# Mutations in a minibinder against a DUF3189 family protein

Target, a DUF3189 family protein from Bacillota: MKILYFSDSRFPLAALAGAIHTGRLPAGELPVRDQLWDLLSLNIRGGEGKIISLGEDDAGNKVYALSVKGERGMIYRLVESFLRIYNIQDAEMRMVDNKFQDNIFLQSGKLLCRFALLVPLGCLLSRIGIKNLYGELVEWALAVKTVGANPP

Starting design, a 66-residue minibinder: GRKLILIRVYVISLDENGDEREVAVEVYDDDGYSDETIIEIAYLVVEDRVPIEEIYVEDVEVVEEN

Modelled complex:
């Protein structure tokens, strides 16, 4: 099964949740800087609106993330239409959504990371913003993993 | 008023006889996502069947919402 994490944010909150889901980030403690750097580098330089592959979970589900500002109705309609036309069962694709949005630290961090001399400050602000949301991101990923065994 | 763009997302592939066939979906793009994002979403669904290079997006019409 493919699982797509979606967040209505410019910062890659869905990618953080997906990384927790696949074990690339810790669930029981705050991540250290080096653990975050690969995700920050991929998302900040790859830009908003890119689908990121986070690998597989223990059940063999392929986990993906998309963080982009906007309504999600179009994404759901597009995915559902292609699933139907190609006769792909709904059980092979699952989209999970959370209303998390950027906070001021994440917005400022992302902006500063666009300027090479300010990247260290941008990463510091991003880490502060992540710290404020990390518990909720863990709760989200764990809830998704539980519901993945019992589809809604 | 909010603008709605009807977009057409289509896939070109070859059938068993080597002839081109087209599969298309039309959806309203409420938020004006980039073509690249739309193509990546479609590819995520159909990646096992077609390469990303055969997925295309075009604008069909603009509808004003008041």
């Amino acid at each position: 099964m493919k699982i797509l994490y979606f967040s209505d944010s410019r910062f890659p909150l869905a990618a953080l949740a997906g990384a927790i889901h696949t074990g690339r980030l810790p669930a029981g403690e705050l991540p250290v800087r080096d653990q975050l750097w690969d995700l920050l580098s991929l998302n900040i330089r790859g830009g908003e609106g890119k689908i990121i592959s986070l690998g597989e979970d223990d059940a063999g589900n392929k986990v993906y993330a998309l963080s982009v500002k906007g309504e999600r109705g179009m994404i759901y309609r597009l995915v559902e239409s292609f699933l139907r036309i190609y006769n792909i069962q709904d059980a092979e694709m699952r989209m999970v959504d959370n209303k998390f949005q950027d906070n001021i630290f994440l917005q400022s961090g992302k902006l500063l990371c666009r300027f090479a001399l300010l990247v260290p400050l941008g990463c510091l602000l991003s880490r502060i913003g992540i710290k404020n949301l990390y518990g909720e991101l863990v709760e989200w990923a764990l809830a998704v993993k539980t519901v993945g065994a019992n589809p809604p | 008023g909010r603008k709605l763009i009807l977009i057409r997302v289509y896939v070109i592939s070859l059938d068993e006889n080597g002839d081109e066939r087209e599969v298309a979906v039309e959806v309203y793009d409420d938020d004006g996502y980039s073509d690249e994002t739309i193509i990546e979403i479609a590819y995520l669904v159909v990646e096992d069947r077609v390469p990303i290079e055969e997925i295309y997006v075009e604008d069909v019409e603009v509808v004003e919402e008041n």

The site centers on a hydrophobic helical surface of the target, formed by Met74, Ile75, Leu78, Val79, Phe82 and Tyr86, beside strands carrying Lys2, Leu4, Ile51 and Leu66. The binder meets it with two strands, a helix and the loop leading into that helix. All structures and binding changes described here are computed, not measured in the laboratory. Each design mutates the baseline, meaning the best binder so far, and is compared with it.

## Design 1: Ile41→Leu

The modeled complex suggests that Ile41→Leu loosens binding relative to the starting design. Ile41, on the binder helix, lies against target Leu66, Ile75 and Leu78. Leucine keeps the last two but trades Leu66 for Ile51 and Val79. Size and hydrophobicity hardly change, so branching probably matters. Ile41 stays.

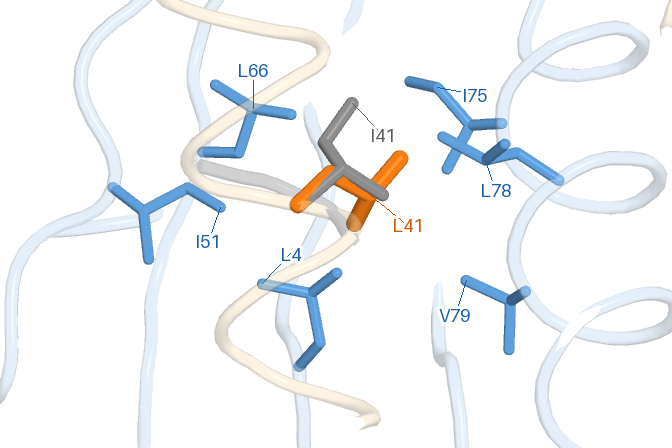
Ile41→Leu, with the old side chain gray, the new one orange, and target residues including Leu66, Ile75 and Leu78 blue. Throughout, dashed lines are the polar contacts of just the one model drawn; the description keeps to bonds found in a majority of the models.

## Design 2: Glu47→Lys

After Glu47→Lys, the binder is predicted to hold the target more tightly than the baseline does. This helix position gives up a salt bridge with target Lys2 and now sits near the like-charged target Lys62. However, binder Asp48 takes over the bridge, while binder Thr37 reaches target Leu66 and binder Arg49 hydrogen-bonds to the backbone of target Asn87. These indirect gains may explain the result. Lys47 is carried forward.

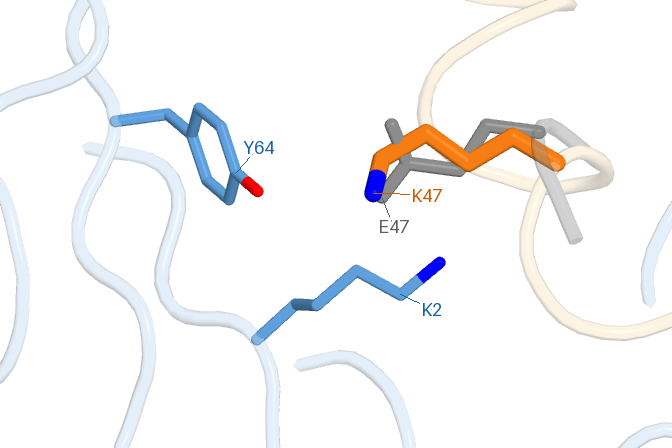
Glu47→Lys beside target Lys2 and Tyr64.

## Design 3: Val9→Tyr and Val46→Leu

With Val9→Tyr and Val46→Leu, the modeled association seems to deteriorate sharply. On the first strand, Val9 touches target Phe82, whereas tyrosine finds no lasting partner. Helix position 46 keeps target Phe82 and Tyr86, but binder Arg49 loses target Tyr86 and Asn87. Added bulk may disturb the fit, though neither mutation is tested alone. Both are dropped.

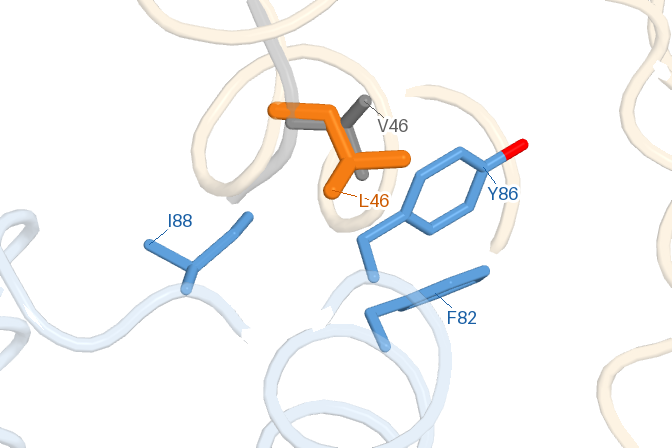
Val46→Leu with target Phe82, Tyr86 and Ile88.

## Design 4: Lys47→Trp

Lys47→Trp is predicted to preserve the baseline's affinity. Tryptophan removes the positive charge near target Lys62 but only grazes target Lys2 and Tyr64, and binder Arg49 again loses target Tyr86 and Asn87. A large ring apparently has little to grip here, so Lys47 remains.

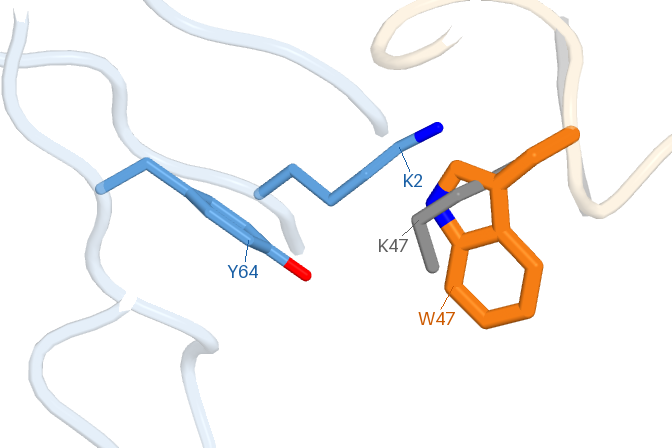
Lys47→Trp near target Lys2 and Tyr64.

## Design 5: Tyr33→Phe and Lys47→Ile

The modeled complex suggests that Tyr33→Phe with Lys47→Ile leaves binding essentially unchanged. In the binder loop, phenylalanine loses tyrosine's hydrogen bonds to target Glu71 and Arg72 but still nestles against Val68, Met74 and Ile75, hinting that the ring matters more than the hydroxyl. Ile47 merely brushes target Lys2. Neither mutation is kept.

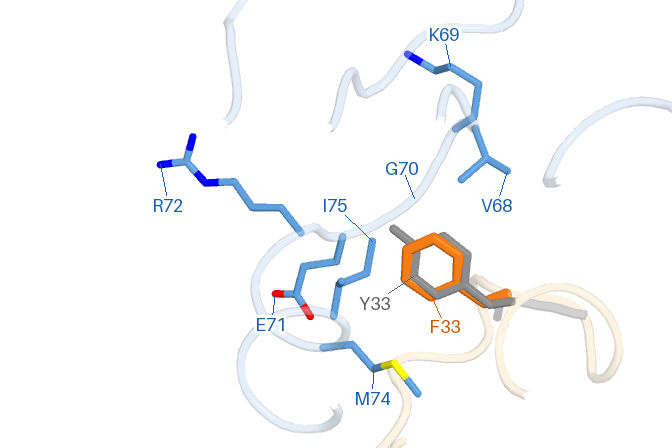
Tyr33→Phe among target Val68, Glu71, Arg72, Met74 and Ile75.

## Design 6: Ile41→Pro and Val50→Thr

After Ile41→Pro and Val50→Thr, the binder is expected to hold on far more loosely, and it cannot be placed reliably. In the baseline, Ile41 meets target Leu66, Ile75 and Leu78, and loop residue Val50 meets target Tyr86. Proline lacks a backbone amide hydrogen and probably disrupts the helix, although the polar threonine may contribute. Both are discarded.

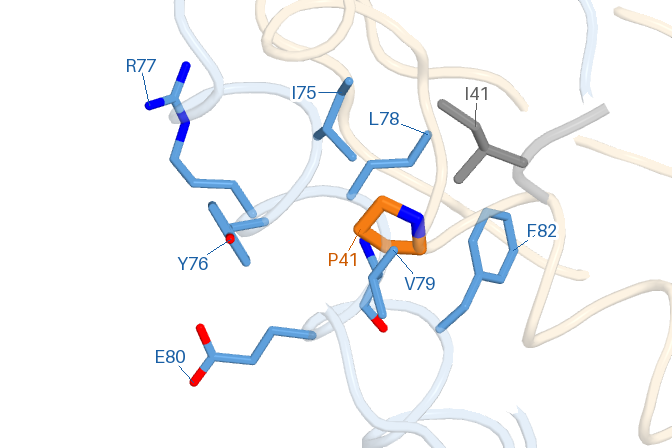
Ile41→Pro laid onto the baseline pose, near target Ile75, Leu78 and Val79.

## Design 7: Asp30→Gln and Ile41→Phe

With Asp30→Gln and Ile41→Phe, the computed association seems to weaken. Loop position 30 exchanges a salt bridge with target Arg77 for contact with Glu71. Phe41 leaves target Leu78 and reaches Leu4, Phe6 and Ile51, while binder Leu44 loses target Leu4 and binder Thr37 loses target Leu66. The ring may crowd its neighbors, but the two mutations' effects cannot be separated. The baseline stands.

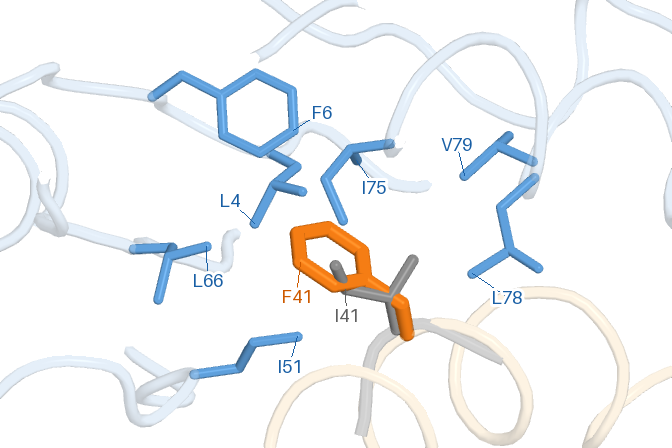
Ile41→Phe with target Leu4, Phe6, Ile51, Leu66 and Leu78.

## Design 8: Tyr33→Glu

Tyr33→Glu is predicted to reduce affinity greatly, leaving no dependable bound arrangement. The tyrosine ring covers target Val68, Met74 and Ile75. Glutamate would offer that nonpolar patch less surface and a charge that is costly to bury, which plausibly explains the loss. Tyr33 stays.

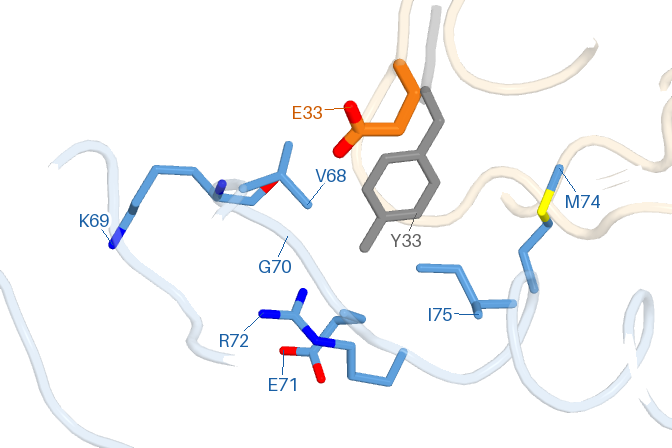
Tyr33→Glu overlaid on the baseline pose, with target Val68, Glu71, Met74 and Ile75.

## Design 9: Leu44→Asp

Modeling suggests that Leu44→Asp loosens binding severely, and the binder's position becomes uncertain. Leu44 projects from the helix into a pocket of target Leu4, Ile51, Tyr64 and Met93. Aspartate is short, charged and a poor helix former, so it probably cannot fill this role. It is rejected.

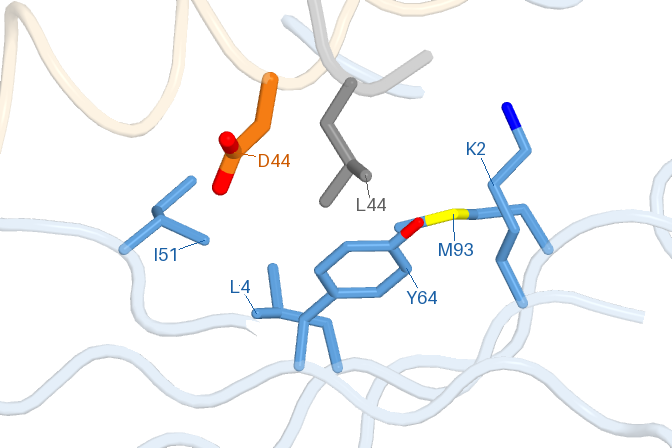
Leu44→Asp superimposed on the baseline pose, with target Leu4, Ile51, Tyr64 and Met93.

## Design 10: Ile12→Val

After Ile12→Val, the binder is predicted to hold on about as tightly as the baseline does. Neither side chain at this first-strand position makes a persistent target contact, consistent with one methyl group making little difference. Ile12 is retained.

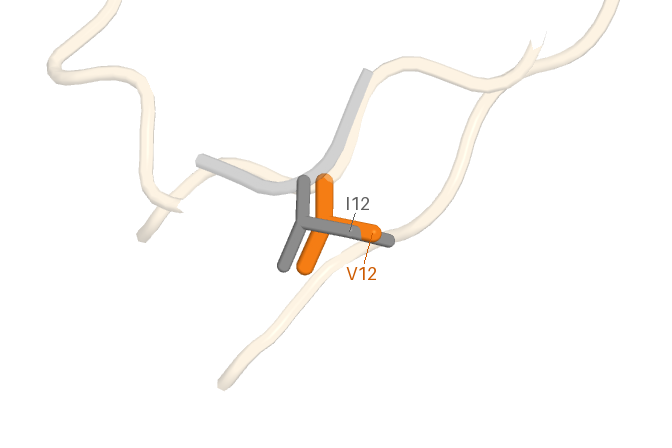
Ile12→Val, with no target residue close enough to draw.

## Design 11: Val45→Trp

With Val45→Trp, the predicted association deteriorates steeply, and no well-defined complex emerges. Val45, on the binder helix, fits against target Val79, Phe82 and Leu83. Tryptophan is also hydrophobic but is probably too large for the space between the helices. Val45 stays.

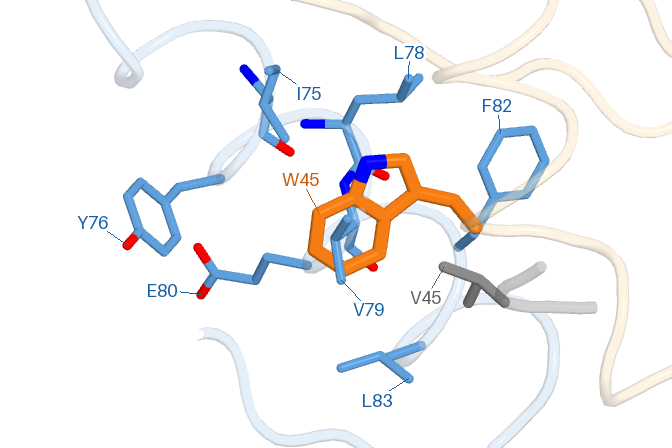
Val45→Trp laid onto the baseline pose, against target Val79, Phe82 and Leu83.

## Design 12: Val27→Ile and Val45→Glu

Val27→Ile with Val45→Glu is predicted to reduce affinity drastically, with no trustworthy placement of the binder. In the baseline, second-strand Val27 rests on target Met74 and Arg77. Isoleucine is a modest change there, whereas Glu45 would push a charge toward target Val79, Phe82 and Leu83. Glutamate is the likelier cause, though it is not tested alone. Neither is kept.

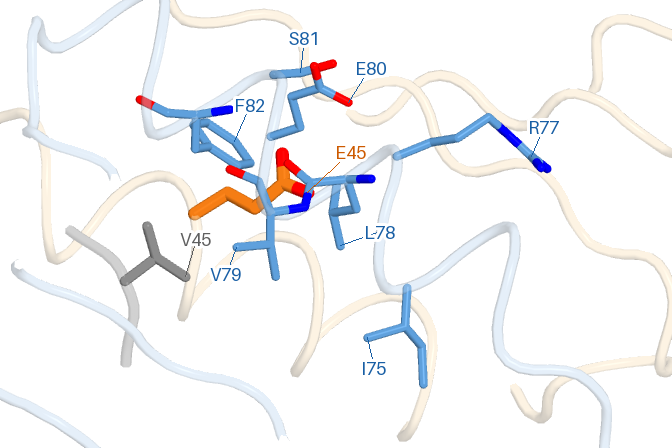
Val45→Glu overlaid on the baseline pose, near target Leu78, Val79 and Phe82.

## Design 13: Leu44→Tyr

Modeling suggests that Leu44→Tyr greatly loosens binding, leaving the bound geometry unresolved. The pocket of target Leu4, Ile51, Tyr64 and Met93 that holds leucine may not accommodate tyrosine's length or satisfy its hydroxyl. Leu44 remains.

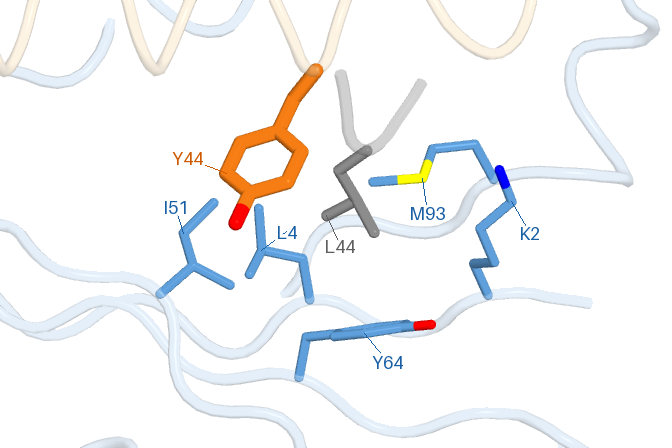
Leu44→Tyr superimposed on the baseline pose, with target Leu4, Ile51, Tyr64 and Met93.

## Design 14: Asp31→Glu and Glu40→Gln

After Asp31→Glu and Glu40→Gln, the binder is expected to hold the target more tightly. On the helix, Gln40 keeps glutamate's contacts with target Lys50 and Ile51 and adds a hydrogen bond to the backbone of Gly49, plausibly because its amide can act as a donor. In the loop, position 31 releases target Glu71 and Met74, and binder Asp30 loses its salt bridge with target Arg77. The new bond may outweigh these losses, but credit belongs to the pair. Both are carried forward.

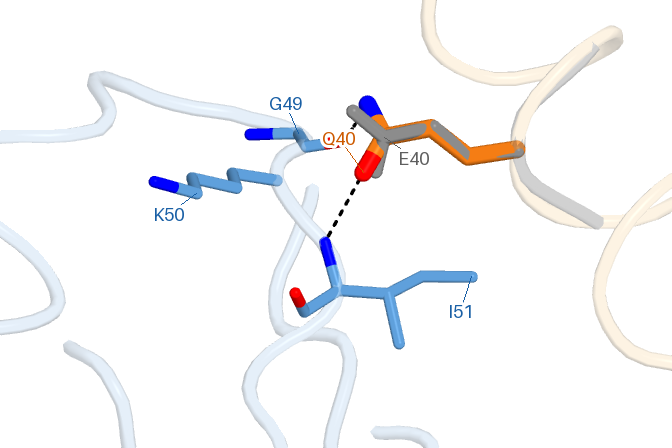
Glu40→Gln beside target Gly49, Lys50 and Ile51.

## Design 15: Val27→Ile and Val50→Ile

With Val27→Ile and Val50→Ile, the modeled association seems to deteriorate from the new baseline. Position 27 still touches target Met74, Arg77 and Leu78, and position 50 still touches target Tyr86, so the contacts do not explain the decline. Both valines stay.

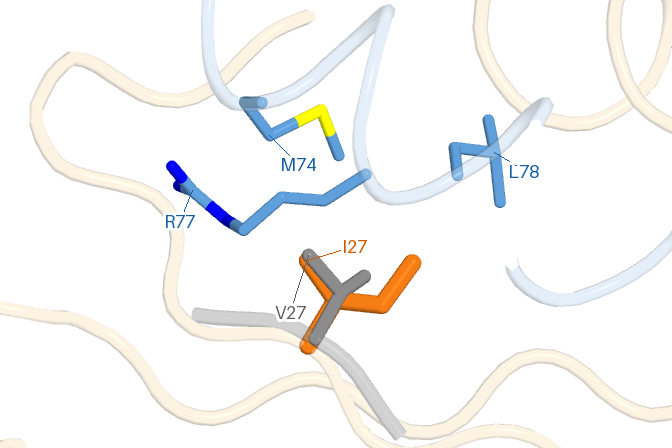
Val27→Ile with target Met74, Arg77 and Leu78.

## Design 16: Tyr33→Lys

Tyr33→Lys is predicted to reduce affinity sharply, and the binder finds no reliable position. Baseline Tyr33 lies on target Val68, Met74 and Ile75 and hydrogen-bonds to the backbone of Gly70 and Glu71. Since either charge fares badly here, the patch probably needs a neutral ring. Lysine is rejected.

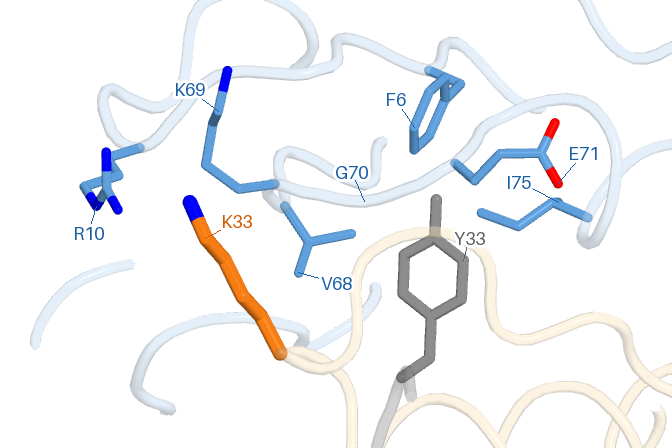
Tyr33→Lys laid onto the baseline pose, near target Phe6, Arg10, Val68 and Ile75.

## Design 17: Tyr28→Trp

The modeled complex suggests that Tyr28→Trp does not appreciably change binding. This second-strand residue hydrogen-bonds to target Arg77 through its own backbone, which tryptophan also does. Binder Tyr33 gains a bond to the backbone of target Arg72 without evident benefit. Tyr28 is retained.

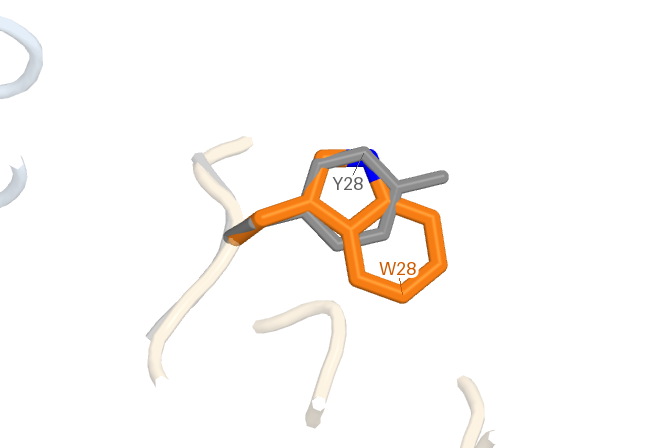
Tyr28→Trp, with no target residue near enough to show.

## Design 18: Asp29→Ser and Leu44→Phe

After Asp29→Ser and Leu44→Phe, the binder is predicted to hold on about as tightly as before. Ser29, on the second strand, keeps target Met74 and adds a hydrogen bond to Glu71. Phe44 retains leucine's partners and also leans on target Lys2, while binder Thr37 loses target Leu66. Unless serine masks a cost, this implicates the hydroxyl rather than the ring in Leu44→Tyr. Neither mutation is adopted.

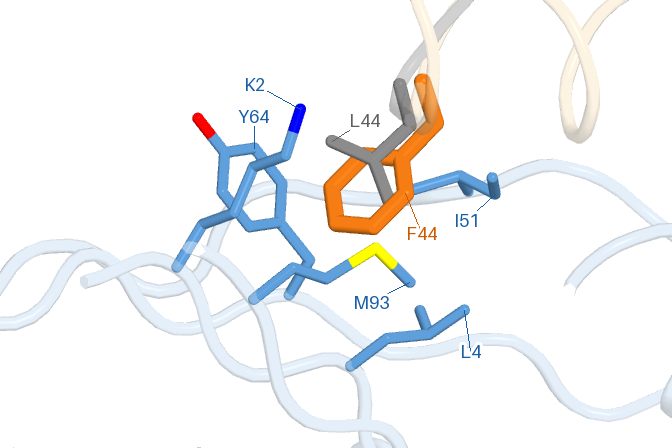
Leu44→Phe among target Lys2, Leu4, Ile51, Tyr64 and Met93.

## The final design and what the target favors

The best binder overall is design 14, which carries Asp31→Glu, Glu40→Gln and Glu47→Lys and is predicted to bind far more strongly than the starting design.

Final sequence: GRKLILIRVYVISLDENGDEREVAVEVYDDEGYSDETIIQIAYLVVKDRVPIEEIYVEDVEVVEEN

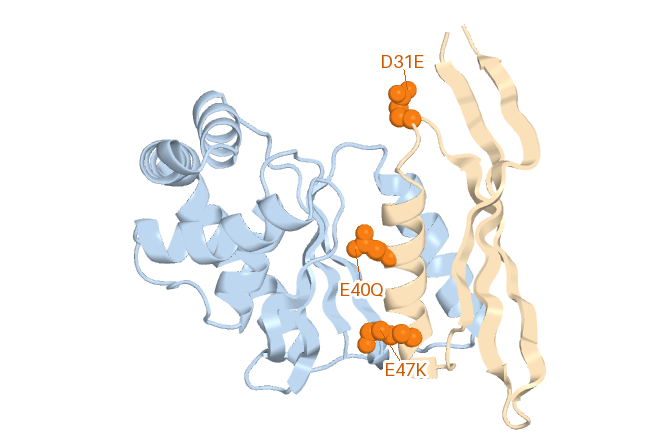
The final complex, with the target pale blue, the binder pale orange and the side chains that differ from the start as orange spheres.

The predictions favor a closely fitted hydrophobic face on the binder helix: isoleucine at 41 against target Leu66, Ile75 and Leu78, leucine or perhaps phenylalanine at 44 in the pocket around target Leu4, and a compact valine at 45 against target Val79 and Phe82. Loop position 33 does best with an aromatic ring over target Val68, Met74 and Ile75. Binder valines 9, 27, 46 and 50 extend the contact along the target helix, and every design enlarging them fares worse, although always with paired mutations.

The predicted gains come at the polar rim. They favor Gln40, which bonds to the target backbone, together with Glu31. They also favor replacing Glu47, where lysine, tryptophan and isoleucine appear comparable, perhaps because binder Asp48 is then free to pair with target Lys2. The changes they disfavor most are charge at 33, 44 or probably 45, tyrosine at 44, tryptophan at 45 and, most likely, proline within the helix at 41.